Interface edits in a nanobody against a YCII-related protein

The starting design was a 125-residue nanobody (VHH) modelled against a YCII-related domain-containing protein from Rhodanobacteraceae, with its three CDR loops lying across a helical patch and a neighbouring strand. All structures and binding effects described here are computed predictions that would need testing by experiment.

Target sequence: MARFLAILSDTQSDRPSDALVLAHMRHLRTQAALGHLILCGPFTDDDGAMQVLEVADAAAAQRLVEADPFVREGYDRRYVLHAFIDANEANDWLIGSVYTSADRLASDPEAATVDSSAG

Starting nanobody sequence: QVQLVESGGGSVQAGGSLRLSCVASGDIDGILSMGWFRQAPGKEREGVAALSTATGITYYADSVKGRFTVSLDNAKNTVYLQMNSLKPEDTALYYCAALTEGTTDLDWEGYDAYWGQGTQVTVSA

A model of the two together, with the target as the first chain:
């Protein structure tokens, strides 16, 4: 399983119908119950919303986003997907990983000497 | 960077068929949508057909529904446009296009799309 950030945008300015809102909420509830939707929410400073997905691969992520009634019915007309890896206490906030090491070598020599990845 | 190279254009008589091909190369892993657009002389470019690369869901302009079929061969990174029952009104320069964004329509104006050079289709009465 892998994690993806979906960003939905180009949102219609008209309010969606009650039926569409209910269909959207049912989709969110179903995917959350299946463990595929970890977190989502509308932006408060822009149009659109984000969804954090846990699915097998990028194709599965695209299929899940396009199954959302807000996307299928054109209420949110654009989306992007970004694959990512969690940073959390269990993986020591990715210290010593290729993502922290590669990004930080150019600007933080101290981070380049930290070797916390034991395998 | 994504490069798109079209082929398969040409001249046919009305009622004929052509198959356009578009080979995608470069940094193609992030492409979510691919499609075909056309521009006749003196007219704005318009969407013809598009698909979502993962779902295979397809979209067609009303003027081509039932006559044109868009498809994707993932193994060859090639999108096709099968054009049947061609009409003189289909005469245009046909462009392949790709997006690193998902969309559910043919209105790609304002998107940051990759475009091919175009291939000419000419349909005689």
């Amino acid at each position: 399983m892998a994690r993806f950030l979906a960003i939905l945008s180009d949102t219609q300015s008209d309010r969606p119908s009650d039926a569409l809102v209910l269909a959207h909420m049912r989709h969110l509830r179903t995917q959350a119950a299946l463990g595929h939707l970890i977190l989502c929410g509308p932006f408060t400073d822009d149009d659109g919303a984000m969804q954090v997905l846990e699915v097998a691969d990028a194709a599965a992520a695209q299929r899940l986003v396009e199954a959302d009634p807000f996307v299928r019915e054109g209420y949110d007309r654009r989306y992007v997907l970004h694959a990512f890896i969690d940073a959390n206490e269990a993986n020591d906030w990715l210290i010593g990983s290729v993502y922290t090491s590669a990004d930080r070598l150019a600007s933080d020599p101290e981070a380049a000497t930290v070797d916390s990845s034991a395998g | 960077q994504v490069q798109l190279v079209e082929s398969g254009g040409g001249s046919v008589q009305a009622g004929g068929s052509l198959r356009l091909s578009c080979v995608a190369s470069g940094d193609i892993d992030g492409i979510l949508s691919m499609g075909w657009f056309r521009q006749a002389p003196g007219k704005e470019r318009e969407g013809v057909a598009a698909l979502s690369t993962a779902t295979g869901i397809t979209y067609y302009a009303d003027s081509v529904k039932g006559r044109f079929t868009v498809s994707l061969d993932n193994a060859k990174n090639t999108v096709y446009l099968q054009m049947n029952s061609l009409k003189p009104e289909d005469t245009a320069l046909y462009y392949c296009a790709a997006l690193t964004e998902g969309t559910t329509d043919l209105d790609w104006e304002g998107y940051d799309a990759y475009w091919g050079q175009g291939t000419q289709v000419t349909v005689s009465a």

Residues are numbered sequentially along each chain, not by an antibody scheme. In the binder's CDR2, S52, A54 and T55 covered target helix residues A59, Q62, R63 and E66. L32 of CDR1 lay between target Q62 and the strand residues Y79 and L81. In CDR3, G102 paired its backbone with that of target Y79, T104 rested on V71, and E101, G110 and Y111 gathered around R78. Below, edited residues belong to the binder and their contact partners to the target.

The first variant was L32T/G102D/T104I. L32 had leaned on Q62, Y79 and L81, G102 had hydrogen-bonded to Y79, and T104 had touched V71. Together these edits are expected to reduce affinity sharply relative to the start. No reliable pose emerged, so contacts could not explain the loss, although an aspartate at 102 might be repelled by nearby target E66.

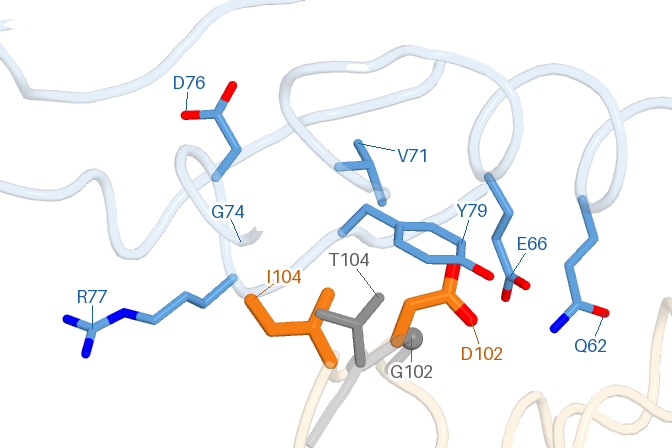
G102D and T104I are overlaid on the earlier pose near target E66, V71 and Y79, with old side chains gray, new ones orange and target residues blue. Throughout, dashed lines are the polar contacts of just the one model drawn; only those that persist from model to model count as bonds in the text.

I57F/G102R changed a CDR2 isoleucine that grazed E66 and R72, along with the glycine paired with Y79. The pair is expected to hurt badly. The nanobody could not be placed with confidence, and the effects of the two larger side chains could not be separated.

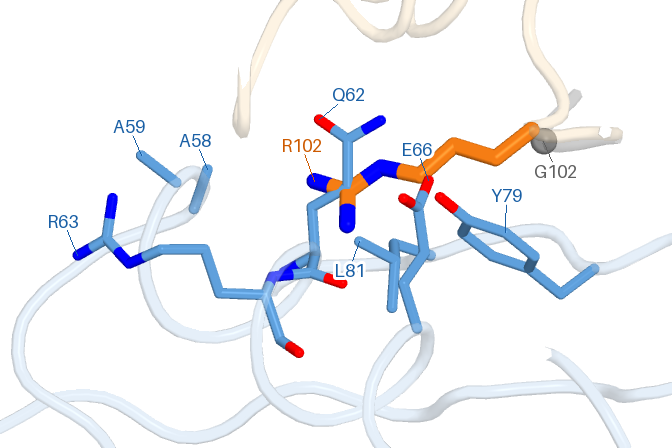
G102R is overlaid on the earlier pose near target Q62, E66 and Y79.

In A54W/T103Q, the original alanine had sat against A59 and Q62, with its backbone bonded to Q62, while T103 had only brushed R77 and Y79. A large reduction in affinity is expected, so the starting design was retained. No dependable pose was found; tryptophan may have been too large for the alanine's place against the helix.

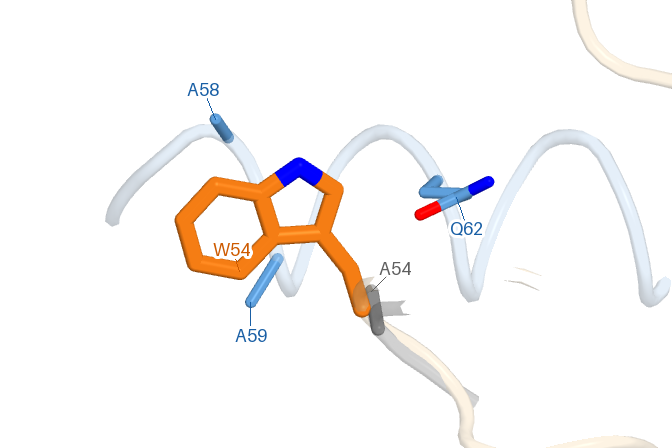
A54W is shown with target A58, A59 and Q62.

T104L/G110K altered the CDR3 threonine resting on V71 and the glycine whose backbone bonded to R78. This variant is expected to enhance affinity greatly, and it became the best design so far. L104 reached both V71 and R72, while K110 formed a salt bridge with D10 despite lying near the positive charge of R77. Leucine plausibly covered more nonpolar surface than threonine, though neither edit was tested alone. Both were carried forward.

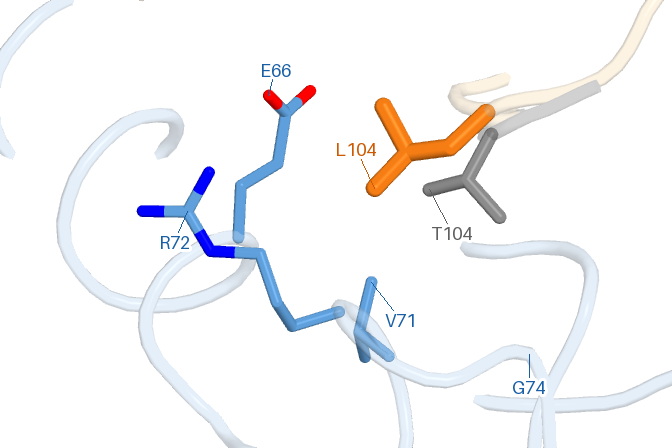
T104L is shown with target E66, V71, R72 and G74.

Next came T100R/L104P/K110G. T100 had made no lasting contact, L104 had covered V71 and R72, and K110 had paired with D10. Compared with the best design so far, the combination is expected to hurt severely. P104 lay against R77 instead, G110 had no stable partner, and R100 only skimmed V80. Giving up both recently gained side chains probably outweighed these new contacts.

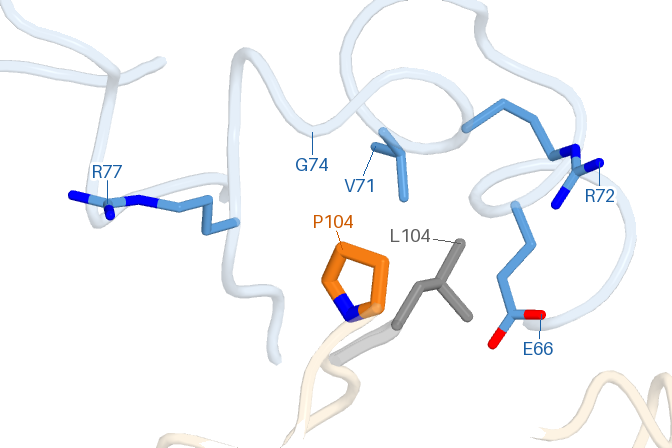
L104P is shown with target V71, R72 and R77.

T100R/G102Y/L104P again replaced the unengaged T100 and the leucine on V71 and R72, this time with the glycine bonded to Y79. It is expected to reduce affinity. Y102 kept the backbone bond and laid its ring against E66, V71 and Y79, while P104 moved to R77. However, binder L32 and S52 lost their hydrogen bonds to Q62, and T103 lost its bond to R77, suggesting that the altered loop disturbed the wider interface.

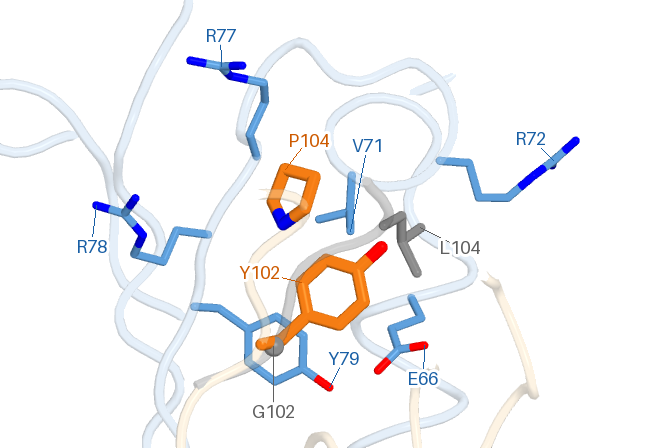
G102Y and L104P are shown with target E66, V71, R77 and Y79.

In CDR2, S52Q/A54T replaced a serine hydrogen-bonded to Q62 and E66 and an alanine nestled against A59 and Q62. These edits are expected to reduce affinity steeply. The model gave no trustworthy pose. Both side chains grew, so crowding against the helix was a plausible cause.

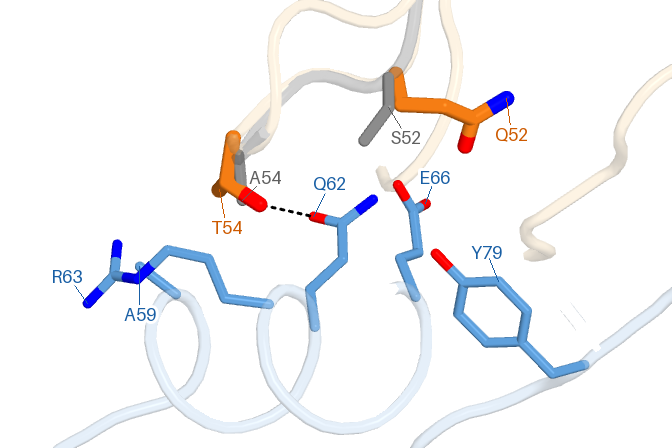
S52Q and A54T are shown with target A59, Q62, R63 and E66.

G102L/L104R/K110G changed the residues that met Y79, the V71 and R72 patch, and D10, respectively. The set is expected to hurt greatly. Its placement was too uncertain to read contacts from, although an arginine at 104 could have brought a like charge close to target R72.

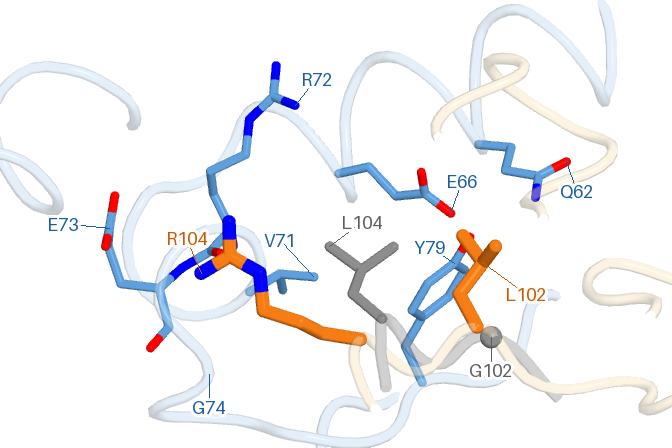
G102L and L104R are overlaid on the earlier pose near target E66, V71, R72 and Y79.

The next variant was L32Y/E101Q/Y111F. In the best design so far, L32 touched Q62 and Y79, E101 lay on V80 and formed a salt bridge with R78, and Y111 rested on R78 while hydrogen-bonding to D10. Reduced affinity is expected. Y32 gained contact with L81, including a bond to its backbone, but Q101 lost R78 and F111 lost D10. Removing the charge at 101 may have cost more than the tyrosine supplied.

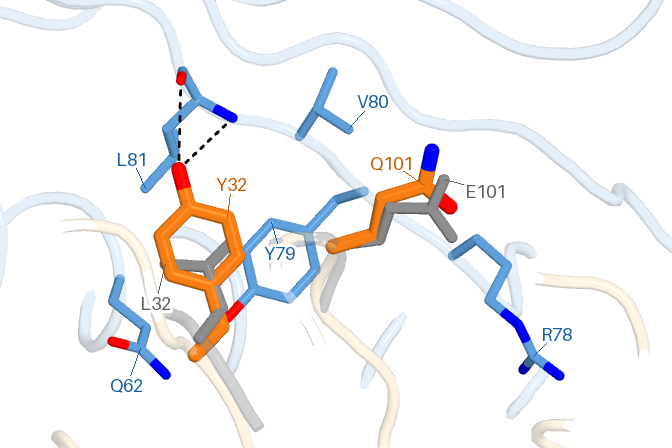
L32Y and E101Q are shown with target Q62, R78, V80 and L81.

L32V/Y111F shortened the leucine beside Q62 and Y79 and removed the tyrosine hydroxyl that bonded to D10. Affinity is expected to stay about the same, and the edits were not kept. V32 held Q62 but no longer reached Y79, while F111 stayed on R78. The D10 hydrogen bond thus appeared dispensable, pointing to E101Q or L32Y as the source of the preceding loss.

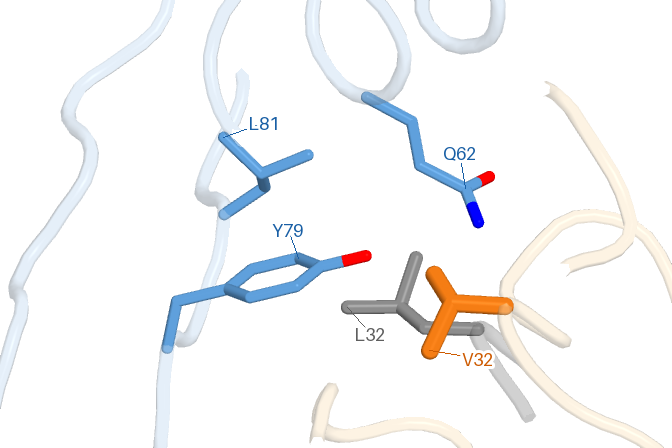
L32V is shown with target Q62, Y79 and L81.

L32I/G102F/L104V edited the leucine on Q62 and Y79, the glycine paired with Y79, and the leucine on V71 and R72. It is expected neither to help nor to hurt, and was not adopted. F102 kept the backbone pairing and added ring contacts with E66, V71 and Y79, and V104 paired its backbone with R77. Binder residues 32, 52 and 53 lost hydrogen bonds to Q62, and A54 left A59, so gains in CDR3 seemed to be offset along the helix.

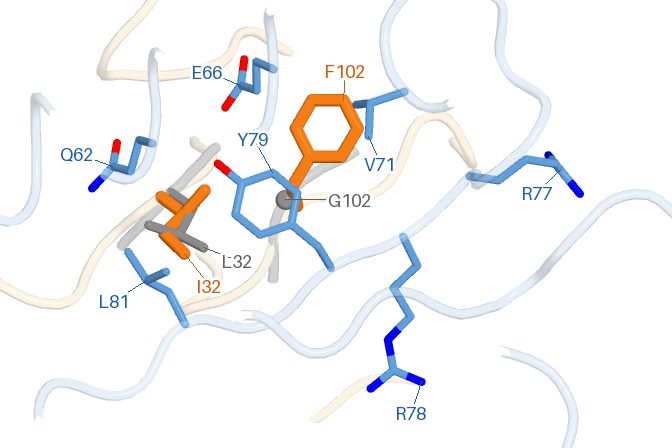
G102F and L32I are shown with target Q62, E66, V71 and Y79.

T103P/D105N involved two neighbours of target R77: T103 had hydrogen-bonded to its backbone, and D105 had made glancing contact. The variant is expected to reduce affinity substantially. P103 lost the bond and only grazed R77 and R78, while N105 remained marginal. Proline cannot donate a hydrogen bond and restricts the backbone, which may explain the result, though losing a negative charge near R77 could also have mattered.

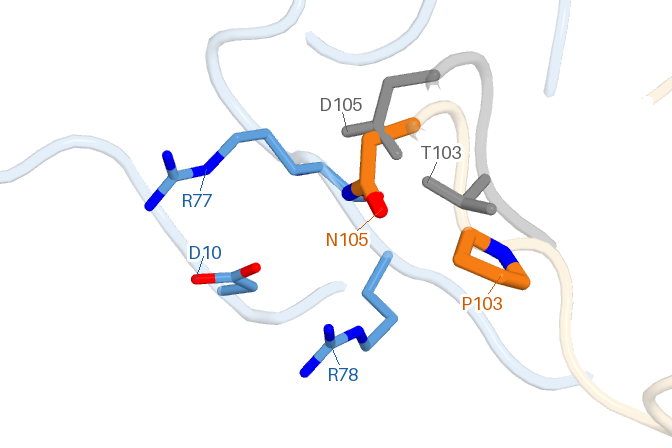
T103P and D105N are shown with target D10, R77 and R78.

In T58A/G102F/L104P, the threonine had no regular partner, the glycine had paired with Y79, and the leucine had covered V71 and R72. These edits are expected to hurt. F102 again met E66, V71 and Y79, P104 sat on R77, and A58 stayed unengaged. Binder L32 and S52 lost their bonds to Q62, and A54 left A59. As before, a ring at 102 with an edit at 104 seemed to loosen the hold on the helix.

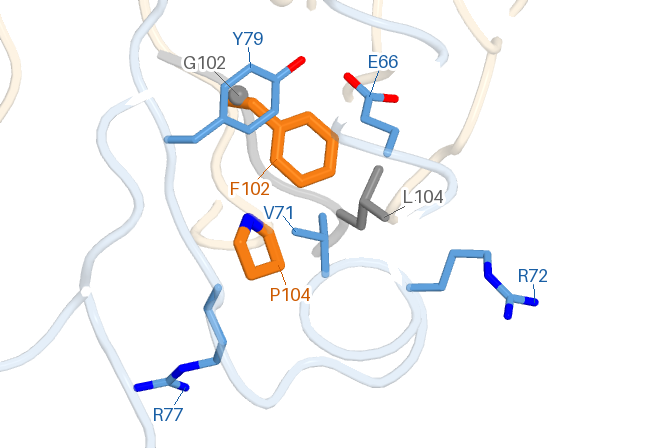
G102F and L104P are shown with target E66, V71, R77 and Y79.

T53V/K110Y replaced a CDR2 threonine hydrogen-bonded to Q62 and the lysine lying between D10 and R77. No appreciable change in affinity is expected, so the T104L/G110K design remained the best so far. V53 only brushed Q62, Y110 found no steady partner, and binder L32 regained L81. The lysine's attraction to D10 may have been largely cancelled by repulsion from R77, which would suggest that L104 supplied much of the earlier gain.

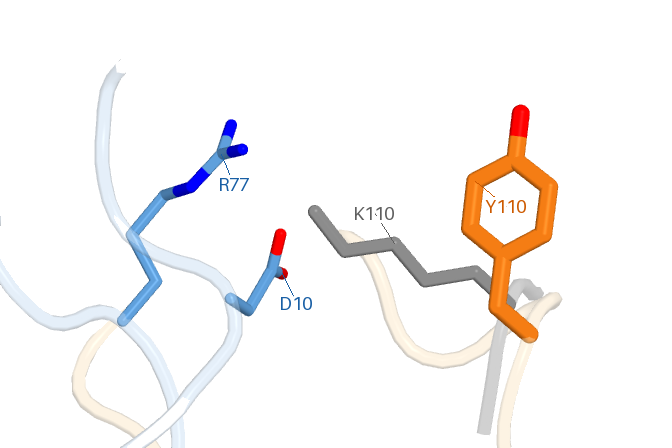
K110Y is shown with target D10 and R77.

G102R/D105Y/Y111F changed the glycine paired with Y79, the aspartate at the edge of R77, and the tyrosine touching D10 and R78. The combination is expected to hurt heavily. No credible pose was obtained. Y111F had been tolerated elsewhere, whereas both variants containing G102R lost their pose, making the arginine a suspect without clearing D105Y.

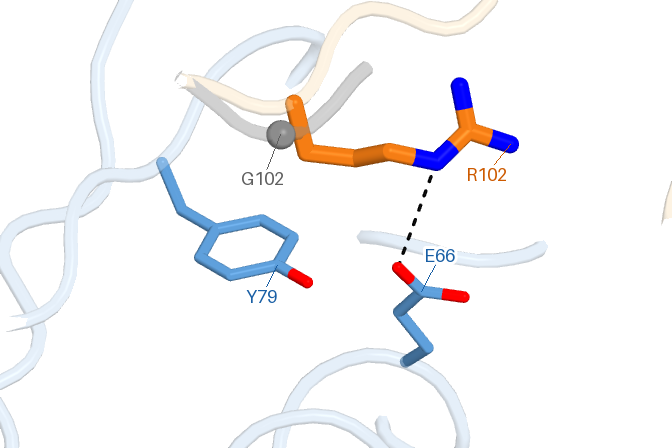
G102R is shown with target E66 and Y79.

T100R/Y111L/D112Q altered two CDR3 residues without lasting target contacts, T100 and D112, and the tyrosine that bonded to D10 and rested on R78. This variant is expected to enhance affinity, and all three edits were kept. L111 stayed against R78 without the D10 bond, R100 skimmed V80, and Q112 remained unengaged. Binder K110 lost both its salt bridge to D10 and its unfavorable proximity to R77. These contacts did not clearly explain the gain, and no single edit could be credited.

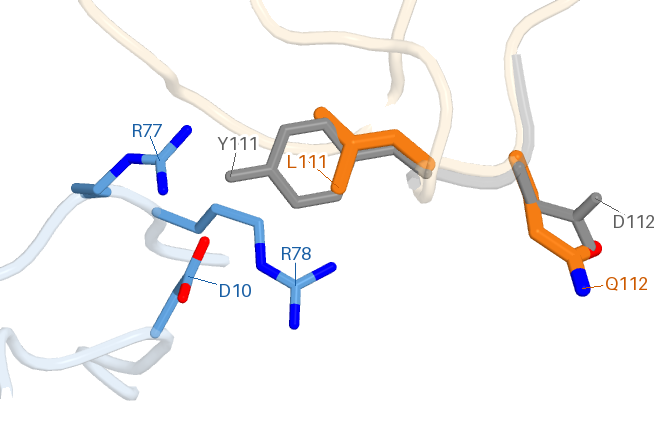
Y111L and D112Q are shown with target D10, R77 and R78.

The best design overall therefore carried T100R/T104L/G110K/Y111L/D112Q. These edits are expected to enhance affinity greatly over the start, although the interface was predicted with only moderate confidence.

Final nanobody sequence: QVQLVESGGGSVQAGGSLRLSCVASGDIDGILSMGWFRQAPGKEREGVAALSTATGITYYADSVKGRFTVSLDNAKNTVYLQMNSLKPEDTALYYCAALREGTLDLDWEKLQAYWGQGTQVTVSA

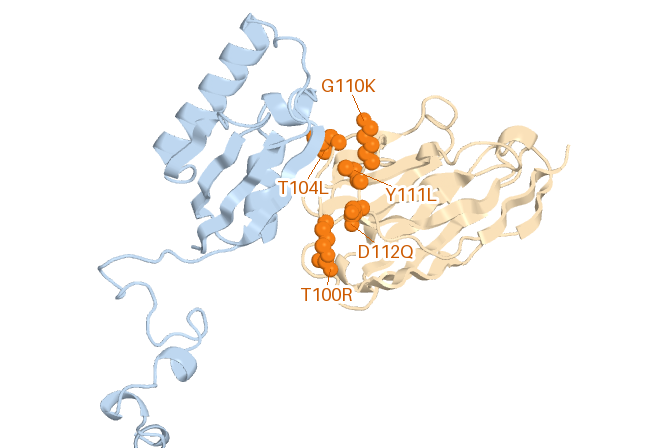
The final complex is shown with the target pale blue, the binder pale orange and the side chains that differ from the start as orange spheres.

Against this target, the predictions favored a binder that held the helix and the strand together. On the helix side, that meant compact CDR2 residues: hydroxyl-bearing S52, T53 and T55 to hydrogen-bond with target Q62 or E66, and a small A54 against A59. Variants that enlarged binder position 54, with or without 52, fared much worse. An aliphatic residue suited position 32 beside target Q62, with valine and isoleucine tolerated in the combinations tried.

In CDR3, the predictions favored G102 and T103 bonded to the backbone of target Y79 and R77, and leucine at 104 against V71. In the final model, acidic D105 and D107 formed salt bridges with target R77, and a nonpolar side chain at 111 sufficed against R78. Contacts with target D10 appeared optional, and aromatic rings at binder position 102 added contacts without a net gain. Although edits were always tested in combination, the predictions argued against charged residues or leucine at 102, proline at 103 or 104, and new CDR3 contacts made at the expense of the hydrogen bonds to target Q62.